The target is the prevent-host-death protein from Streptomyces.

Target sequence: MPISLRAAALRTALERAADEPARLLATPHGIRVYVTAPTDPAAWGRTIAALNSADGWGSTDSSGRTEVWAQIDDEVNP

Starting binder sequence: GVYRLTLQLDADGRTVTVEVEAPDDEAAAEAAREALAEVRREYGLSVPRLEPELIFRVGNTIYLALRDVETGELFPVTIEREQ

Computed backbone of the complex, before any changes:
């Protein structure tokens, strides 16, 4: 399924900030974009700037590796 | 110990570095909230109510994102232990 321009832009911003390919996950309301949390201060700043353009965000540490994720919601109409 | 805080003031990437004394990493993270508020007041910027949203540590460095509780905007902070 194609992703929105907003989601594509967010994916690009996060991939640039983390210097790695992002993982995408379909959700009931849109998509989530996951990257490994950058550990360079400048990259951290760029990552947070990208998250600020998203509809939601969070982090996960279930694998012993910290990831951050950003959510882009679909515009849902009945 | 002494901690160096790198505080991002706005979306344009303007940063300020300050030093604080704190007994441990948790205290340093709390001091970062207060330091960001103080620096923003000095620059004539709004002072949001901030809560920690993301925090993790790599080596001597803590990576922190503070969330404005009203707008949801995130402010990045980096906290490095000097000694």
């Amino acid at each position: 399924m194609p992703i929105s321009l907003r989601a594509a832009a967010l994916r690009t911003a996060l991939e640039r900030a983390a210097d790695e390919p992002a993982r995408l996950l379909a959700t009931p309301h849109g998509i989530r974009v996951y990257v490994t949390a950058p550990t360079d201060p400048a990259a951290w700043g760029r990552t947070i700037a990208a998250l600020n353009s998203a509809d939601g965000w969070g982090s996960t540490d279930s694998s012993g590796r910290t990831e951050v994720w950003a959510q882009i919601d679909d515009e849902v109409n009945p | 110990g002494v901690y160096r805080l790198t505080l991002q003031l706005d979306a344009d990437g303007r940063t300020v570095t300050v030093e604080v004394e704190a007994p441990d990493d948790e205290a340093a993270a709390e001091a970062a909230r207060e330091a960001l508020a103080e620096v923003r007041r000095e620059y004539g910027l709004s002072v949001p109510r901030l809560e920690p949203e993301l925090i993790f540590r790599v080596g001597n460095t803590i990576y922190l994102a503070l969330r404005d509780v009203e707008t949801g905007e995130l402010f990045p902070v980096t906290i490095e232990r000097e000694q």

All structures here were computed, and every change in binding reflects a prediction for that variant, not a measurement.

## Step 1: Leu74 to Asp

Leu74, on the binder's fifth strand, lay against the target's Ile48, Leu51 and Trp57 and made a backbone hydrogen bond with target Asn52. With Asp in its place, the predicted grip loosened, and the starting design remained the incumbent.

The variant had no reliable binding pose. Burying a carboxylate among greasy side chains costs it its water, which probably made Asp a poor fit.

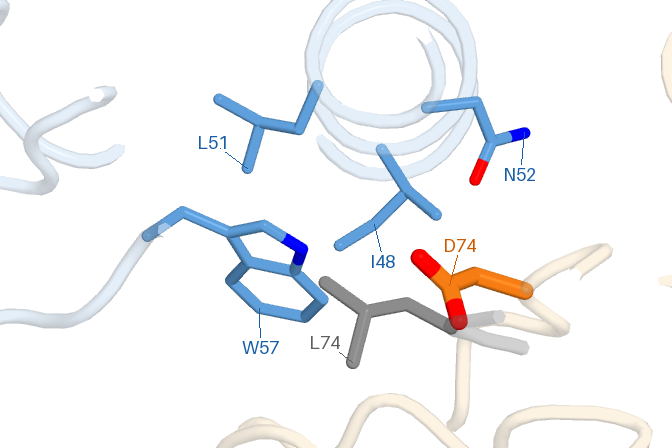
Leu74 to Asp, with the old side chain in gray, the new one in orange, and target Ile48, Leu51, Asn52 and Trp57 in blue. These views use one predicted model apiece and draw its polar contacts as dashes; the discussion ignores those that don't recur across predictions.

## Step 2: Thr78 to Arg

Further along that binder strand, Thr78 rested on Pro41 of the target's helix. Introducing Arg was a setback for predicted binding and was not kept.

The complex could not be modelled with confidence. A long, charged side chain may have been hard to accommodate where a compact one had met the proline ring.

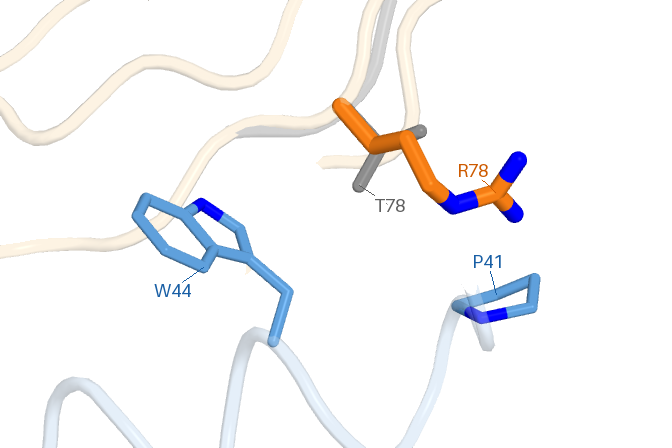
Thr78 to Arg, beside target Pro41 and Trp44.

## Step 3: Phe56 to Ala

Phe56, in a binder loop, touched the target's Ala37, Trp44 and Thr66. With Ala there, the binder was predicted to grip about as well as before, so the incumbent stayed.

Ala only grazed those residues, but binder Arg57 gained a backbone hydrogen bond with target Thr66, and binder Tyr63 now touched target Pro38 and hydrogen-bonded to its backbone. These gains may have offset the missing ring.

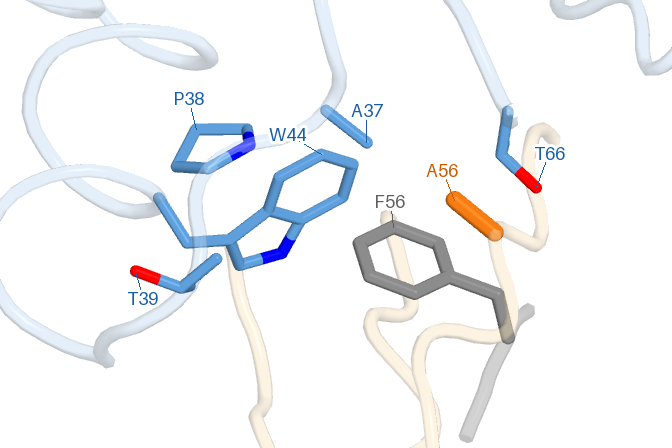
Phe56 to Ala, with target Ala37, Pro38, Thr39, Trp44 and Thr66.

## Step 4: Leu54 to Phe

Leu54, in the same binder loop, sat against Gly58 on a target strand. Changing it to Phe appeared inconsequential for predicted binding, and Leu was retained.

The ring kept the Gly58 contact and also reached the target's Ile48, Leu51 and Trp57. There seemed to be room for a larger hydrophobic group, though the contacts did not explain why the extra reach earned nothing.

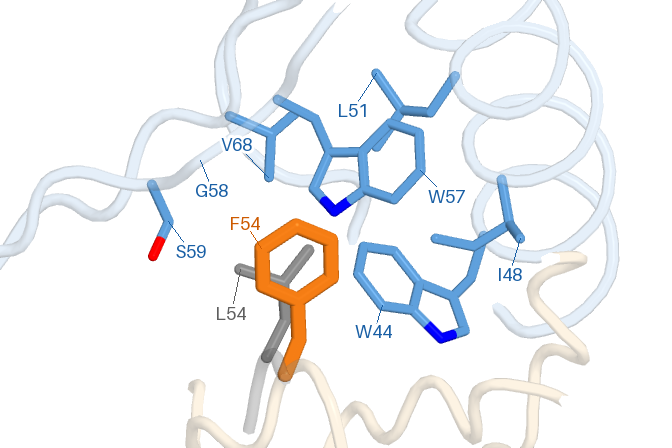
Leu54 to Phe, among target residues including Ile48, Leu51, Trp57 and Gly58.

## Step 5: Leu74 to Phe

Binder Leu74, the partner of target Ile48, Leu51 and Trp57, was next replaced by Phe. Relative to the incumbent, predicted binding deteriorated, and the substitution was dropped.

No dependable pose emerged. Since both Asp and Phe had fared worse, the site probably needed leucine's shape as well as its hydrophobicity.

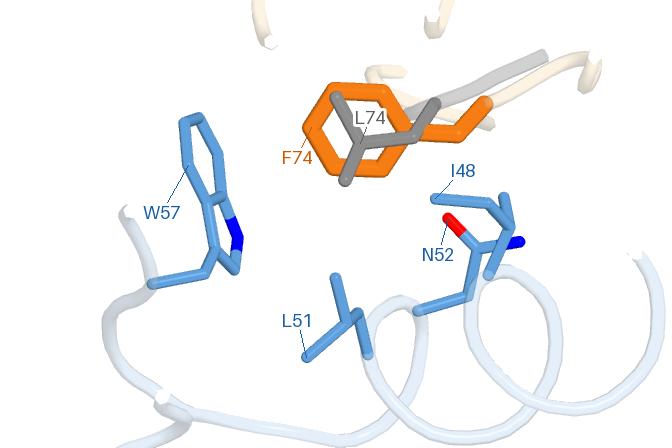
Leu74 to Phe, with target Ile48, Leu51, Asn52 and Trp57.

## Step 6: Glu53 to Gly, Ala65 to Leu, Leu74 to Arg

On the binder's third strand, Glu53 leaned on target Trp57, while Ala65 on the fourth touched target Ile48 and Leu74 met both. With Gly, Leu and Arg in their respective places, the predicted grip loosened sharply. None was carried forward.

The binder's placement became uncertain. Gly removed a side chain, Leu added bulk and Arg brought charge to a hydrophobic patch. Any of these could have hurt, and this step could not separate them.

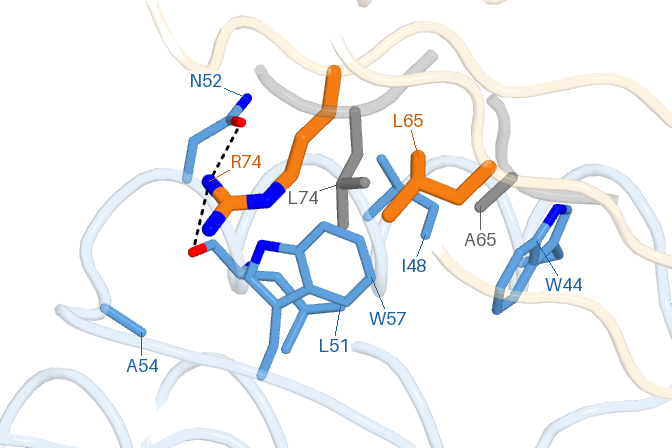
Leu74 to Arg and Ala65 to Leu, near target Trp44, Ile48, Leu51 and Trp57.

## Step 7: Leu54 to Ala

Binder Leu54, which covered target Gly58, was shortened to Ala. This was a setback for modelled binding, leaving the incumbent in place.

The prediction did not settle on a pose. Glycine has no side chain, so a partner must reach in to cover it. Leu and Phe could both do so, whereas Ala was presumably too short.

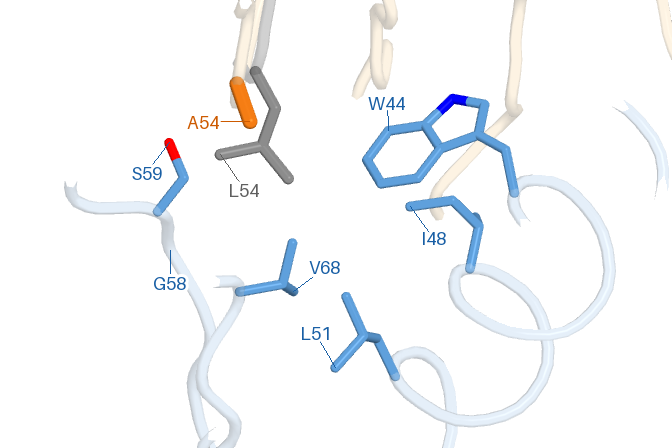
Leu54 to Ala, with target residues including Trp44, Ile48, Gly58 and Ser59.

## Step 8: Val58 to Phe, Leu64 to Glu, Ala65 to Tyr

The binder's loop residue Val58 brushed target Thr39, Leu64 made a backbone hydrogen bond with target Trp44, and Ala65 touched target Ile48. With Phe, Glu and Tyr at these respective positions, the binder was predicted to grip worse, and all were discarded.

There was no trustworthy pose to inspect. Crowding by Tyr65 was plausible, but the added ring at 58 or the charge at 64 could also have been responsible.

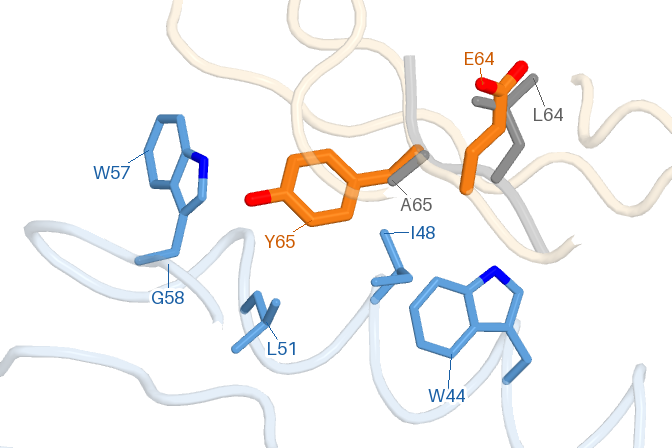
Ala65 to Tyr and Leu64 to Glu, near target Trp44, Ile48, Leu51 and Trp57.

## Step 9: Leu74 to Gln, Pro76 to Val, Thr78 to Met

These binder positions ran along the target's helix, with Leu74 at Ile48 and Leu51, Pro76 at Gly45 and Ile48, and Thr78 at Pro41. Together, Gln74, Val76 and Met78 appeared strongly detrimental to predicted binding, and the incumbent held.

No convincing complex was obtained. Polar Gln was a reasonable suspect given the earlier results at 74, but the strand's whole fit to the helix had been altered at once.

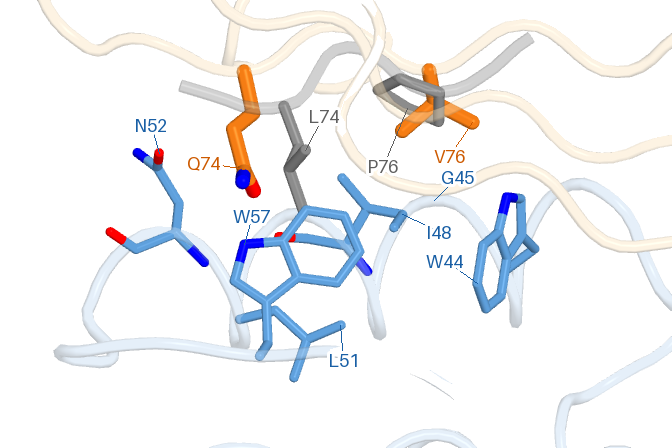
Leu74 to Gln and Pro76 to Val, with target residues including Gly45, Ile48, Leu51 and Trp57.

## Step 10: Ala65 to Ile

Binder Ala65, whose methyl group met target Ile48, was changed to Ile on its own. Predicted binding deteriorated greatly against the incumbent, so Ala stayed.

The docking was again unreliable. Ile is hydrophobic and comfortable in strands, which pointed to size as the problem: the binder's sheet probably lay too close to the helix to admit it. The variants containing Leu65 and Tyr65 were consistent with that reading.

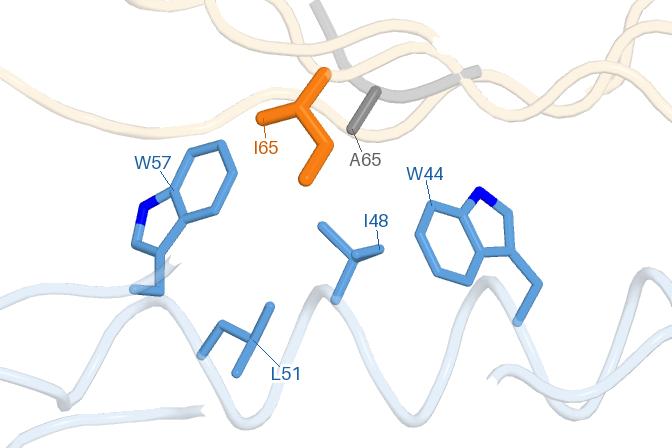
Ala65 to Ile, facing target Trp44, Ile48, Leu51 and Trp57.

## Step 11: Glu73 to Ser

Glu73, on the binder's fifth strand, made only glancing contact with target Asn52. With Ser, the predicted grip neither tightened nor loosened, and the substitution was not adopted.

Ser was just as marginally in touch with Asn52, suggesting that the glutamate had contributed little.

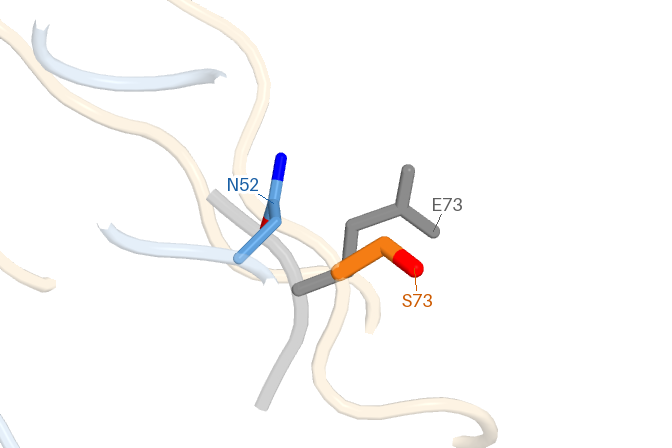
Glu73 to Ser, beside target Asn52.

## Step 12: Glu73 to Arg

The same binder glutamate, at the fringe of target Asn52, was then changed to Arg. This was an improvement for predicted binding, and the variant became the incumbent.

Arg still only skimmed Asn52, while elsewhere binder Tyr63 gained contact with target Pro38. Removing the negative charge with Ser had not helped, so positive charge or a subtle shift in pose may have mattered. The local contacts did not explain the gain.

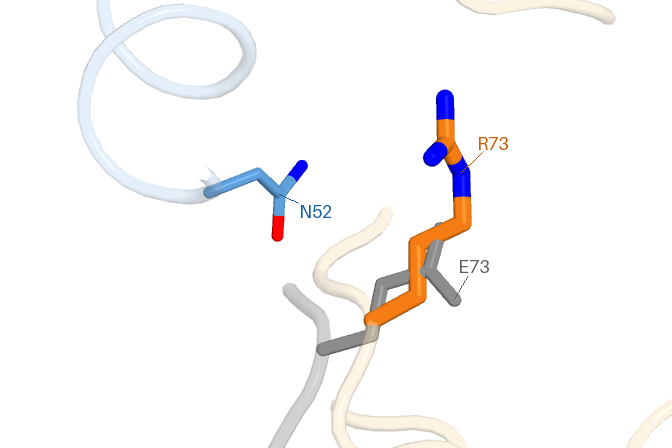
Glu73 to Arg, beside target Asn52.

## Step 13: Tyr63 to Met

In the new incumbent, Tyr63 on the binder's fourth strand touched the target's Pro38, Thr39 and Trp44 and hydrogen-bonded to the backbone of Thr39 and Asp40. With Met there, the binder was predicted to grip better, and the substitution was carried forward alongside Arg73.

Met kept the Thr39 and Trp44 contacts without the hydrogen bonds, and binder Val58 settled against Thr39. A flexible, nonpolar side chain may have let this region nest more comfortably. Hydrogen bonds often add little when they merely replace bonds to water.

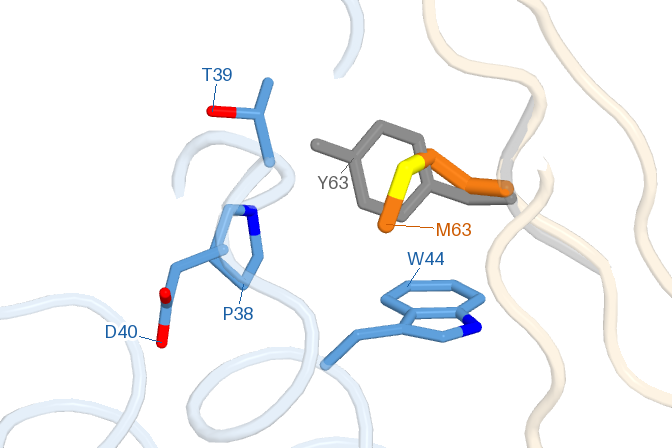
Tyr63 to Met, with target Pro38, Thr39, Asp40 and Trp44.

## Step 14: Ala11 to Glu, Glu51 to Arg, Val58 to Pro

Neither Ala11, in a binder loop, nor Glu51, on its third strand, had lasting contact with the target, while Val58 rested on target Thr39. The combination of Glu11, Arg51 and Pro58 appeared beneficial to predicted binding and became the incumbent.

Pro58 stayed against Thr39, and the other two made no persistent contact. Binder Leu54 gained contact with target Trp44, as did binder Arg67 with target Trp57. Meanwhile, binder Glu53 lost a hydrogen bond to Trp57, Phe56 lost touch with target Val68, and Val77 lost a backbone hydrogen bond with Trp44. Proline may have stiffened the loop favorably, but no substitution could be credited individually.

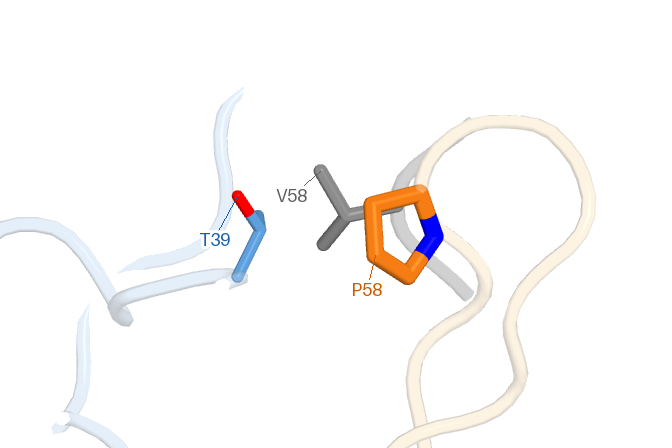
Val58 to Pro, against target Thr39.

## Step 15: Asp24 to Ser, Glu53 to Arg, Leu64 to Ala

The binder's loop residue Asp24 had no regular target partner, Glu53 lay against target Trp57, and Leu64 made its backbone hydrogen bond with target Trp44. With Ser24, Arg53 and Ala64, predicted binding fell below the incumbent's, and the set was rejected.

Ser24 remained uninvolved, Arg53 still met Trp57 and Ala64 kept the hydrogen bond, but binder Leu54 lost contact with Trp44. That suggested a small rearrangement, although its cause could not be assigned.

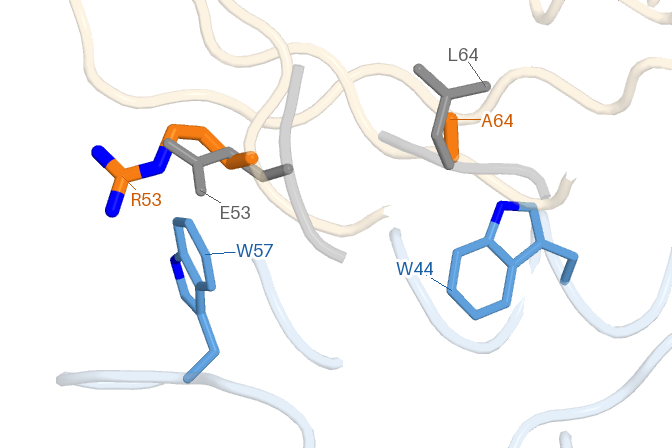
Glu53 to Arg and Leu64 to Ala, with target Trp44 and Trp57.

## Step 16: Pro76 to Ala

Binder Pro76 fitted against Gly45 and Ile48 on the target's helix. With Ala, the predicted grip loosened, so Pro was retained.

Ala touched Trp44 and Ile48 but no longer Gly45, and binder Leu54 lost contact with target Trp44 and Trp57. The proline ring probably filled the hollow over the glycine and helped hold the binder in position.

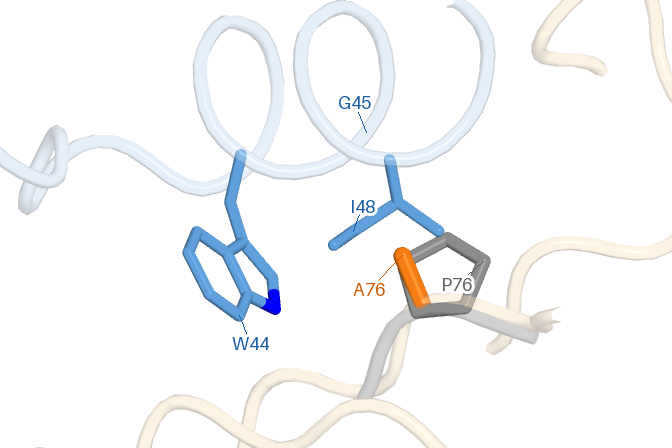
Pro76 to Ala, with target Trp44, Gly45 and Ile48.

## The resulting design

The best design overall came from step 14 and carried Ala11 to Glu, Glu51 to Arg, Val58 to Pro, Tyr63 to Met and Glu73 to Arg. It had a confidently modelled interface and was predicted to bind far better than the starting design.

Final binder sequence: GVYRLTLQLDEDGRTVTVEVEAPDDEAAAEAAREALAEVRREYGLSVPRLRPELIFRPGNTIMLALRDVETGRLFPVTIEREQ

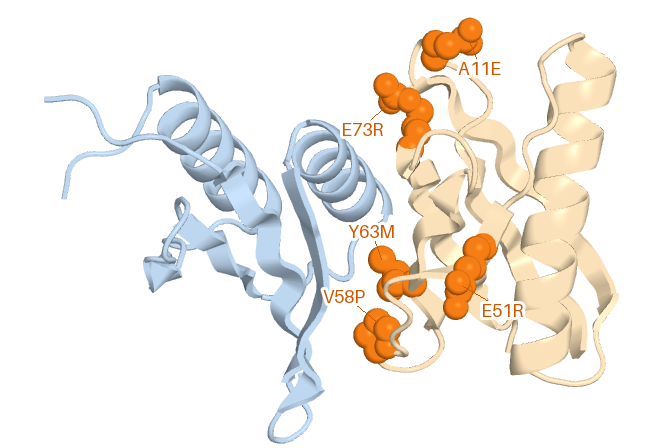
The final complex, with the target in pale blue, the binder in pale orange, and side chains that differ from the start as orange spheres.

## What this target wants

The predictions favored a close, largely nonpolar fit to the target's helix from Pro41 to Asn52 and to neighboring Trp57 and Gly58. On the binder, that meant Leu74 against Ile48, Leu51 and Trp57, a small Ala65 against Ile48, Pro76 over Gly45, and compact Thr78 at Pro41. Position 54 needed a substantial hydrophobic side chain, with Leu or Phe serving equally, while Phe56 could be trimmed in the starting design.

At the target's Thr39 and Trp44, the models preferred Met to Tyr at binder position 63. They also preferred Arg at peripheral position 73, for unclear reasons, and supported Pro58 only in company with Glu11 and Arg51.

The substitutions to avoid, on these predictions, were added bulk at 65, a charged or aromatic replacement at 74, Arg at 78, and shortening of 54 or 76 to Ala.